# Mutating a minibinder against DNA topoisomerase IV subunit A

The target comes from subunit A of bacterial DNA topoisomerase IV, an enzyme that unlinks daughter chromosomes.

Target sequence: MIGLEQKDAPLMIKVAEPKKKLLVASEQGKGFIVTEEEVMAQTKGGKQILNPGKGKARVCVPVEGDHVAVIGTGRKLLVFPLDQIPDMKRGQGVTLQKYKGGTLSDAKTFTLAEGLSWQMGSKVRLEEDMTPWLGNRAGTGKLPPVGFPRSNVFGEV

Starting design, a 91-residue minibinder: SKEEEFIRKMREIKRELYKEYDKEVKEALSSGMDSAEAYLRYYRRFMRRLRRAVRKLAREYGFSPKAALLALVNGRFKPRPLDEEEEEEEQ

Here is the predicted structure of the unmutated complex.
């Protein structure tokens, strides 16, 4: 589905920048990194980028920084190095997070030393010390910081 | 203001400590260290150094180190005067 339908609607907010990278992931919590240039080339040829398996595509976000934060609908936050996610041209990807119940809710890339931020109404909140949530890809994670949105999304910041 | 200057200097210190952290991580990764281990090790060092520097700066400005350290965790700074007990802990 995703990668086939540039017309439909956009997990992508911006006009593509050819050398920039995107993190794409399905509700099952599998994902990979792909260049915007590659996405454009494959979708012009009618090819699908992400194979979401049983679920739907859930995340398509710019890759910035050195870490990714993933959160599930079961409200577990996990932070791990971006270099644990492979670059791929298409496919299912690798497991980003494991769920006991629920699915992937959101993901955000960031620079660890700057901390993790998220939208709360009109305000932006920042957690500067991510030590409790640091782990490896395919972990389950822990409850997010007190006050993290009950919607389990980071929002635009 | 005194608060604005404190925040500005705190950001400068963080920026300088970040440069050292970034160099350490890059060297560790290029030498083949596991990425999760490299980031955890040098991130812990970075945070420890940052916390220490923030305490020192807060005392120099007459602010509570405890309040300044809470700002690191919560992302907000609520200035509070340095009290007598906190002064003695650092001397």
């Amino acid at each position: 589905m995703i990668g086939l339908e540039q017309k439909d609607a956009p997990l992508m907010i911006k006009v593509a920048e050819p050398k920039k990278k995107l993190l794409v992931a399905s509700e099952q919590g599998k994902g990979f990194i792909v260049t915007e240039e590659e996405v454009m080339a494959q979708t012009k040829g009618g090819k699908q980028i992400l194979n979401p398996g049983k679920g739907k595509a859930r995340v398509c976000v710019p890759v910035e920084g050195d870490h990714v934060a993933v959160i599930g609908t079961g409200r577990k936050l996990l932070v791990f190095p971006l270099d644990q996610i492979p670059d791929m041209k298409r496919g299912q990807g690798v497991t980003l997070q494991k769920y006991k119940g629920g699915t992937l809710s959101d993901a955000k890339t960031f620079t660890l030393a700057e901390g993790l931020s998220w939208q709360m109404g009109s305000k932006v909140r920042l957690e500067e010390d991510m030590t409790p949530w640091l782990g490896n890809r395919a972990g389950t994670g822990k409850l997010p910081p007190v006050g993290f949105p009950r919607s389990n999304v980071f929002g635009e910041v | 203001s005194k608060e604005e200057e404190f925040i500005r200097k705190m950001r400068e210190i963080k920026r300088e400590l970040y440069k050292e952290y970034d160099k350490e991580v890059k060297e560790a990764l290029s030498s083949g260290m596991d990425s999760a281990e490299a980031y955890l090790r040098y991130y812990r060092r970075f945070m420890r150094r940052l916390r220490r520097a923030v305490r020192k700066l807060a005392r120099e400005y007459g602010f509570s180190p405890k309040a300044a350290l809470l700002a690191l965790v919560n992302g907000r700074f609520k200035p509070r005067p340095l009290d007598e007990e906190e002064e003695e802990e650092e001397q």

Every structure and binding effect described here is computed, not measured.

The binder rests mainly on its second helix. Ser35 packs on target Pro81 and hydrogen-bonds to Asp83, Tyr39 lies against target Asp66, His67 and Pro81, and Tyr43 meets target Leu112, Thr131 and Leu134. Binder Tyr18, Tyr21 and Phe46 surround target Ala113, while binder Lys14 and Arg51 form salt bridges with target Glu128 and Asp129, respectively. Each new design is built on the best so far, called the working design.

## 1. Y21F + L29R + A36V + Y43V

Binder Tyr21 packs on target Ala113, Leu29 has no steady contact, and Ala36 grazes target Pro81, Gln84 and Asn136. Besides its packing, Tyr43 hydrogen-bonds to the target backbone at Glu128 and Met130.

For this variant, we'd expect binding to be much weaker than the working design's. No reliable pose emerges. Valine probably cannot fill the space left by Tyr43, though any of the four mutations could contribute.

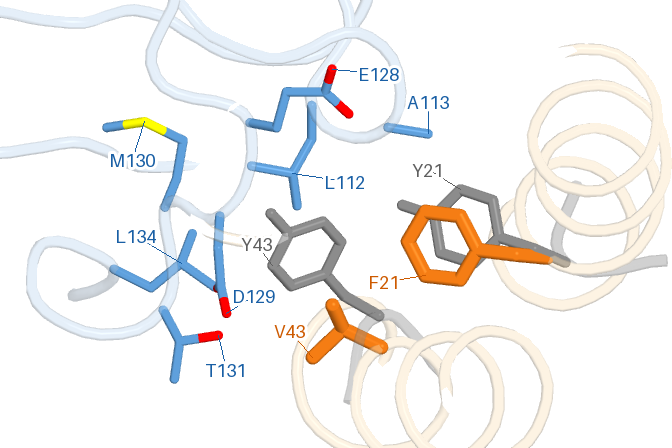
Y43V and Y21F overlaid on the earlier pose near target Leu112, Ala113 and Leu134, with old side chains gray, new ones orange and target residues blue. Only one of the repeated predictions is pictured each time, with dashes for its possible hydrogen bonds; the text goes by what most predictions agree on, which may be fewer bonds.

## 2. Y18W + Y43P + F46Y + V73A

Binder Tyr18 and Phe46 flank target Ala113, Tyr43 sits against target Leu112, Thr131 and Leu134, and Val73 brushes the target's Leu126 to Glu128 stretch.

The mutated binder should bind far less avidly than the working design. Its placement is uncertain. Proline is a plausible culprit, since it both removes the ring and disrupts backbone hydrogen bonding in helix 2.

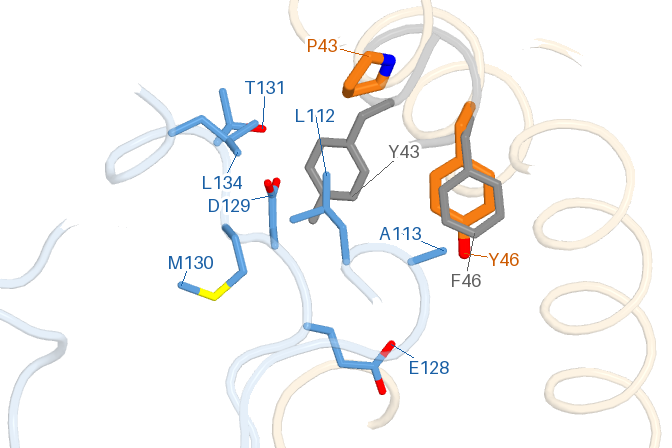
Y43P and F46Y overlaid on the earlier pose near target Leu112, Ala113 and Thr131.

## 3. S35T + M47L

Binder Ser35 contacts target Pro81 and Asp83, and Met47 packs on target Asp129.

This pair is predicted to hurt binding badly, and no dependable pose remains. Both mutations are conservative, but both introduce branching, which may fit poorly where a small or flexible side chain sat.

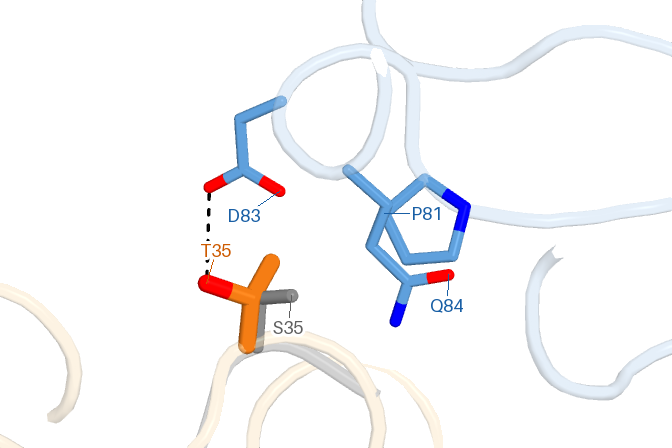
S35T beside target Pro81, Asp83 and Gln84.

## 4. K14I + Y43H

Binder Lys14 pairs with target Glu128, and Tyr43 combines hydrophobic packing with hydrogen bonds to the target backbone.

We'd expect weaker binding than the working design's. Ile14 makes no steady contact, and His43 packs on target Leu112, Ala113 and Thr131 without those hydrogen bonds. The binder shifts, gaining contacts at target Pro81, Gln84 and Thr131 but losing the hold of Met47 and Arg51 on target Asp129. Losing the salt bridges to the acidic loop likely outweighs the gains.

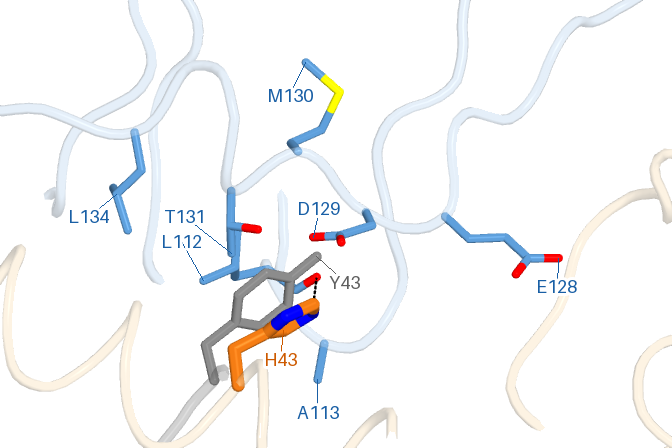
Y43H among target Leu112, Ala113, Thr131 and Leu134.

## 5. Y21N + A36G

Binder Tyr21 rests on target Ala113, while Ala36 lies at the fringe of target Pro81, Gln84 and Asn136.

This binder should bind much less avidly than the working design, and it finds no convincing pose. Small, polar asparagine may be a poor substitute for a packed ring, although glycine could also loosen helix 2.

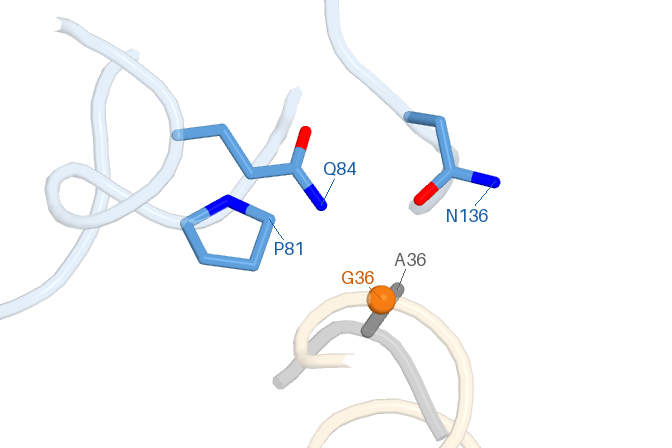
A36G near target Pro81, Gln84 and Asn136.

## 6. M10Y + F77I

Neither binder Met10, in helix 1, nor Phe77, in the loop after helix 3, touches the target steadily.

The pair is predicted to help binding. Tyr10 hydrogen-bonds to target Glu128, while Ile77 makes no lasting contact. Binder Arg76 also stops crowding the like-charged target Lys123. The added bond and the relieved repulsion could each matter, so the credit stays shared. Both mutations enter the working design.

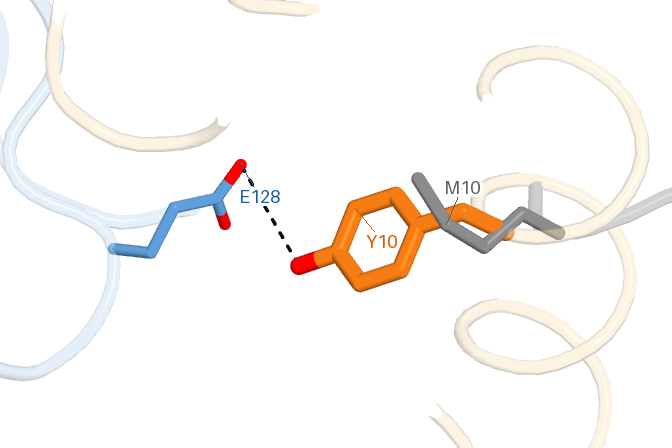
M10Y beside target Glu128.

## 7. Y18A + A36G + Y39D + Y43F

Binder Tyr18 packs on target Ala113, Ala36 sits lightly near target Pro81, and Tyr39 covers target Asp66, His67 and Pro81. Tyr43 packs on target Leu112, Met130, Thr131 and Leu134 and bonds to the loop backbone.

For this variant, we'd expect stronger binding than the working design's. Ala18 loses contact and Gly36 stays peripheral. Asp39 hydrogen-bonds to target His67 and packs on His67 and Leu134, while Phe43 keeps target Leu112 and Leu134.

The pose shifts, adding a hydrogen bond from Ser35 to target Gln84 and a backbone pairing between Val73 and target Glu128. Trimming bulky side chains may let the binder settle differently, and the hydroxyl at position 43 appears dispensable here. Glycine at 36 is tolerated in this setting, which points toward Y21N in design 5. All four mutations are carried forward.

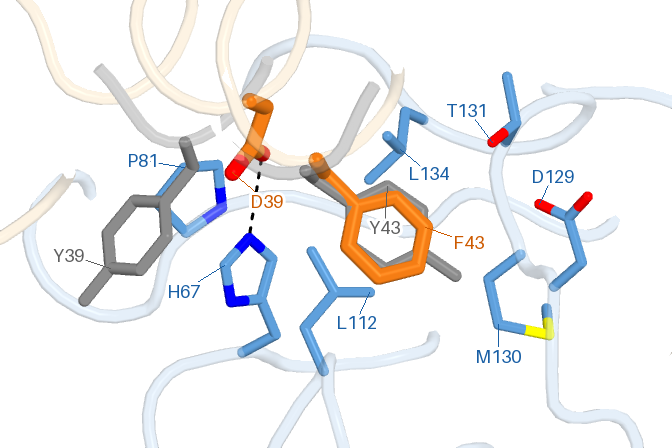
Y43F and Y39D with target His67, Pro81, Leu112 and Leu134.

## 8. D39E + L72D + V73R + G75L

Binder Asp39 bonds to target His67, and Leu72 skims target Glu128. The backbones of Val73 and Gly75 hydrogen-bond to target Glu128 and Arg125, respectively.

This binder should bind far less avidly than the working design. In a shifted pose, Glu39 packs on target His67 and Pro81, Arg73 on target Leu126 and Leu75 on target Arg125, all without the former hydrogen bonds. Binder Asp72 presses against target Glu128, and binder Asp22 approaches target Asp66. Charge repulsion on top of lost bonds probably explains the drop.

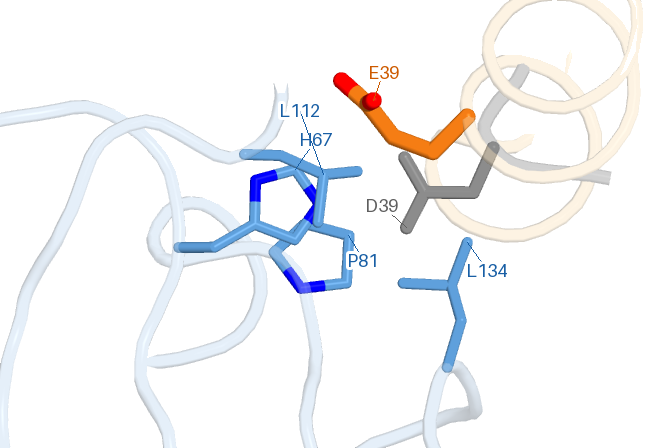
D39E near target His67, Pro81 and Leu134.

## 9. Y21V + D34I + D39G + F46M

Binder Tyr21 and Phe46 pack on target Ala113, Asp34 just reaches target Asn136, and Asp39 engages target His67 and Leu134.

The set is predicted to hurt binding severely, leaving no trustworthy pose. Two rings vanish from around target Ala113, and glycine offers no side chain to target His67. Either loss could be responsible.

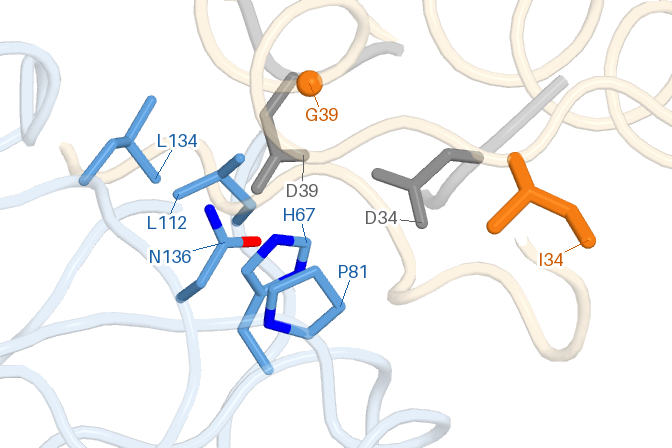
D39G and D34I overlaid on the earlier pose near target His67, Leu134 and Asn136.

## 10. S35Y + P79W

Binder Ser35 sits on target Pro81 and hydrogen-bonds to Asp83 and Gln84. Pro79 has no regular target contact.

We'd expect much weaker binding than the working design's. The binder docks differently, with Tyr35 on target Met88 and Val94 and Trp79 making no steady contact. Tyrosine is probably too large for the serine's niche.

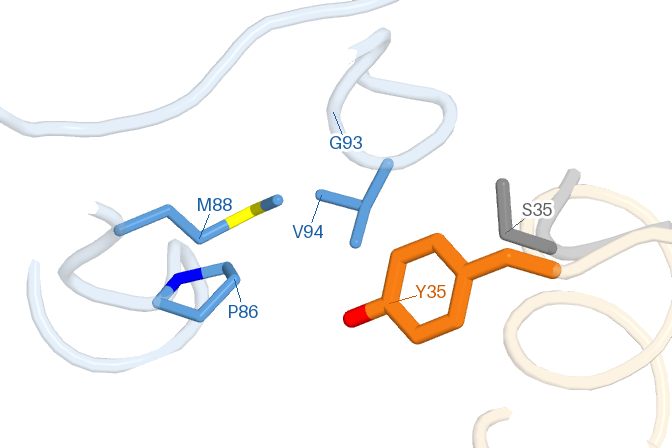
S35Y near target Met88 and Val94, with the old binder overlaid on the new pose.

## 11. K14E + R76K

Binder Lys14 packs and forms a salt bridge with target Glu128, and it bonds to the backbone of target Ala113. Arg76 grazes target Arg125.

This binder should bind much less avidly than the working design, and its pose is unresolved. R76K preserves charge, so the likelier cause is K14E, which would turn attraction to target Glu128 into repulsion.

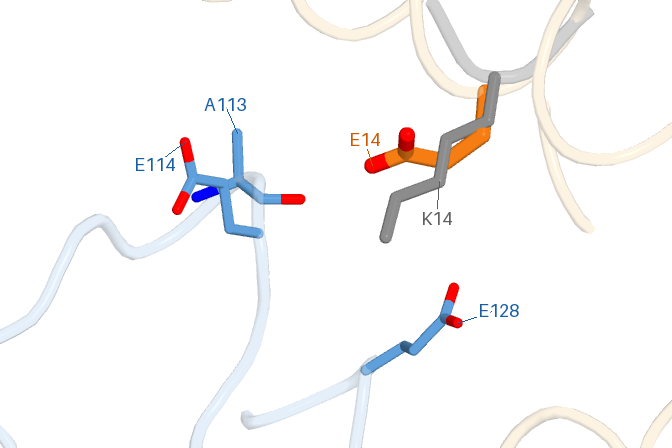
K14E overlaid on the earlier pose near target Ala113, Glu114 and Glu128.

## 12. S35L + V73K

Binder Ser35 bonds to target Asp83 and Gln84, and Val73 pairs its backbone with that of target Glu128.

These mutations are predicted to hurt binding. Leu35 keeps the packing on target Pro81 but cannot replace the hydroxyl, and Lys73 trades the backbone bond for a salt bridge with target Glu127. As the pose shifts, Leu40 reaches target Leu134, but Lys14 and Tyr21 let go of target Ala113, and Asp39 stops packing on target His67. The new salt bridge seems insufficient compensation.

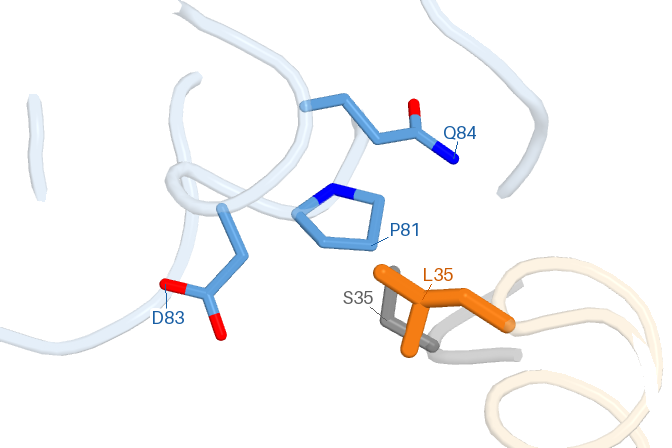
S35L beside target Pro81, Asp83 and Gln84.

## 13. F46L + R51V

Binder Phe46 packs on target Ala113, and Arg51 forms a salt bridge with target Asp129.

We'd expect far weaker binding than the working design's, with no reliable placement. Leucine offers less packing surface and valine has no charge, so two anchors may be weakened at once.

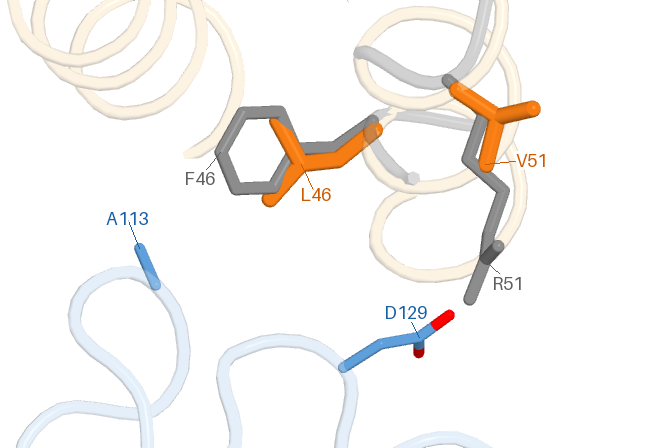
F46L and R51V overlaid on the earlier pose near target Ala113 and Asp129.

## 14. D39Y + R76G

Binder Asp39 contacts target His67 and Leu134, while Arg76 only brushes target Arg125.

This binder should bind about as avidly as the working design. The restored Tyr39 packs on target Asp66, His67, Pro81 and Leu112, and Gly76 remains marginal. Leu40 gains target Leu134 and Phe43 gains target Asp129, while the hydrogen bonds from Lys14 to target Ala113 and Val73 to target Glu128 disappear. Broader packing apparently balances lost bonds, which suggests that Y39D alone does not explain design 7. Neither mutation is kept.

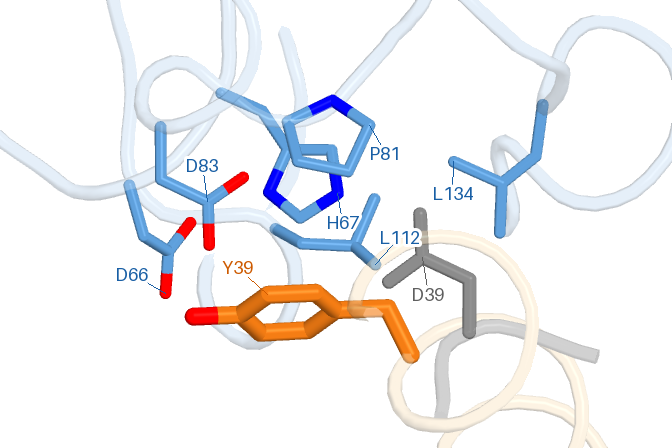
D39Y among target Asp66, His67, Pro81 and Leu112.

## 15. L50N + K78S

Binder Leu50 lightly touches target Glu128, and Lys78 skirts target Lys123 and Val124.

The pair is predicted to hurt binding sharply, and no credible pose is found. Such faint contacts do not explain the result. Leu50 may instead support the binder's own fold.

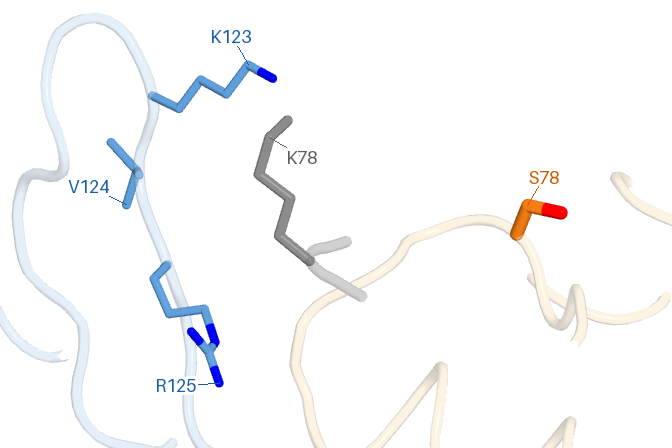
K78S overlaid on the earlier pose near target Lys123, Val124 and Arg125.

## 16. D34I + L50E + L72I + K78L

All four binder residues are peripheral: Asp34 by target Asn136, Leu50 and Leu72 by target Glu128, and Lys78 by target Lys123 and Val124.

We'd expect much weaker binding than the working design's, again without a settled pose. Glu50 would put an acid near target Glu128. However, neutral asparagine here also accompanied a large drop, so losing hydrophobic support may be the common cause.

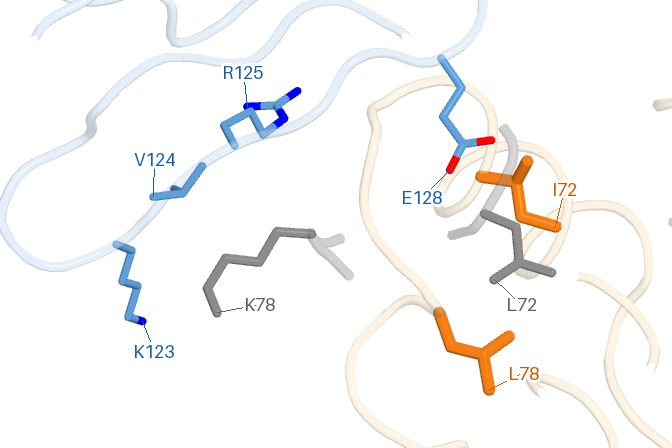
K78L and L72I overlaid on the earlier pose near target Lys123, Val124 and Glu128.

## The final design

The best overall is design 7, which carries M10Y + Y18A + A36G + Y39D + Y43F + F77I. It is predicted to bind far better than the start, with a confidently modelled interface.

Final sequence: SKEEEFIRKYREIKRELAKEYDKEVKEALSSGMDSGEADLRYFRRFMRRLRRAVRKLAREYGFSPKAALLALVNGRIKPRPLDEEEEEEEQ

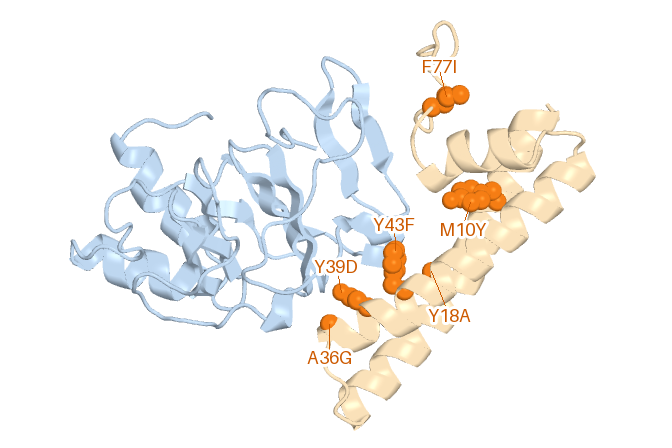
The final complex, with the target pale blue, the binder pale orange and the mutated side chains as orange spheres.

## What this target wants

The predictions favor positive charges and hydrogen-bond donors facing the target's acidic loop: binder Lys14 and Tyr10 at Glu128, and Arg51 at Asp129. They also favor aromatic packing, with binder Phe43 on target Leu112 and Leu134, and Tyr21 and Phe46 around target Ala113.

Binder position 35 appears to need a small, polar serine for target Pro81, Asp83 and Gln84. Position 39 can meet target His67 with either a hydrogen-bonding aspartate or a packing tyrosine. Binder Arg44 on target Thr131, Met47 on target Asp129, and backbone bonds from Val73 and Gly75 to target Glu128 and Arg125 complete the interface.

The predictions disfavor acids near target Glu128, bulk at binder position 35, nonaromatic residues at 21, 43 and 46, and polar replacements for Leu50. Because every design changes several residues together, each of these preferences remains an inference.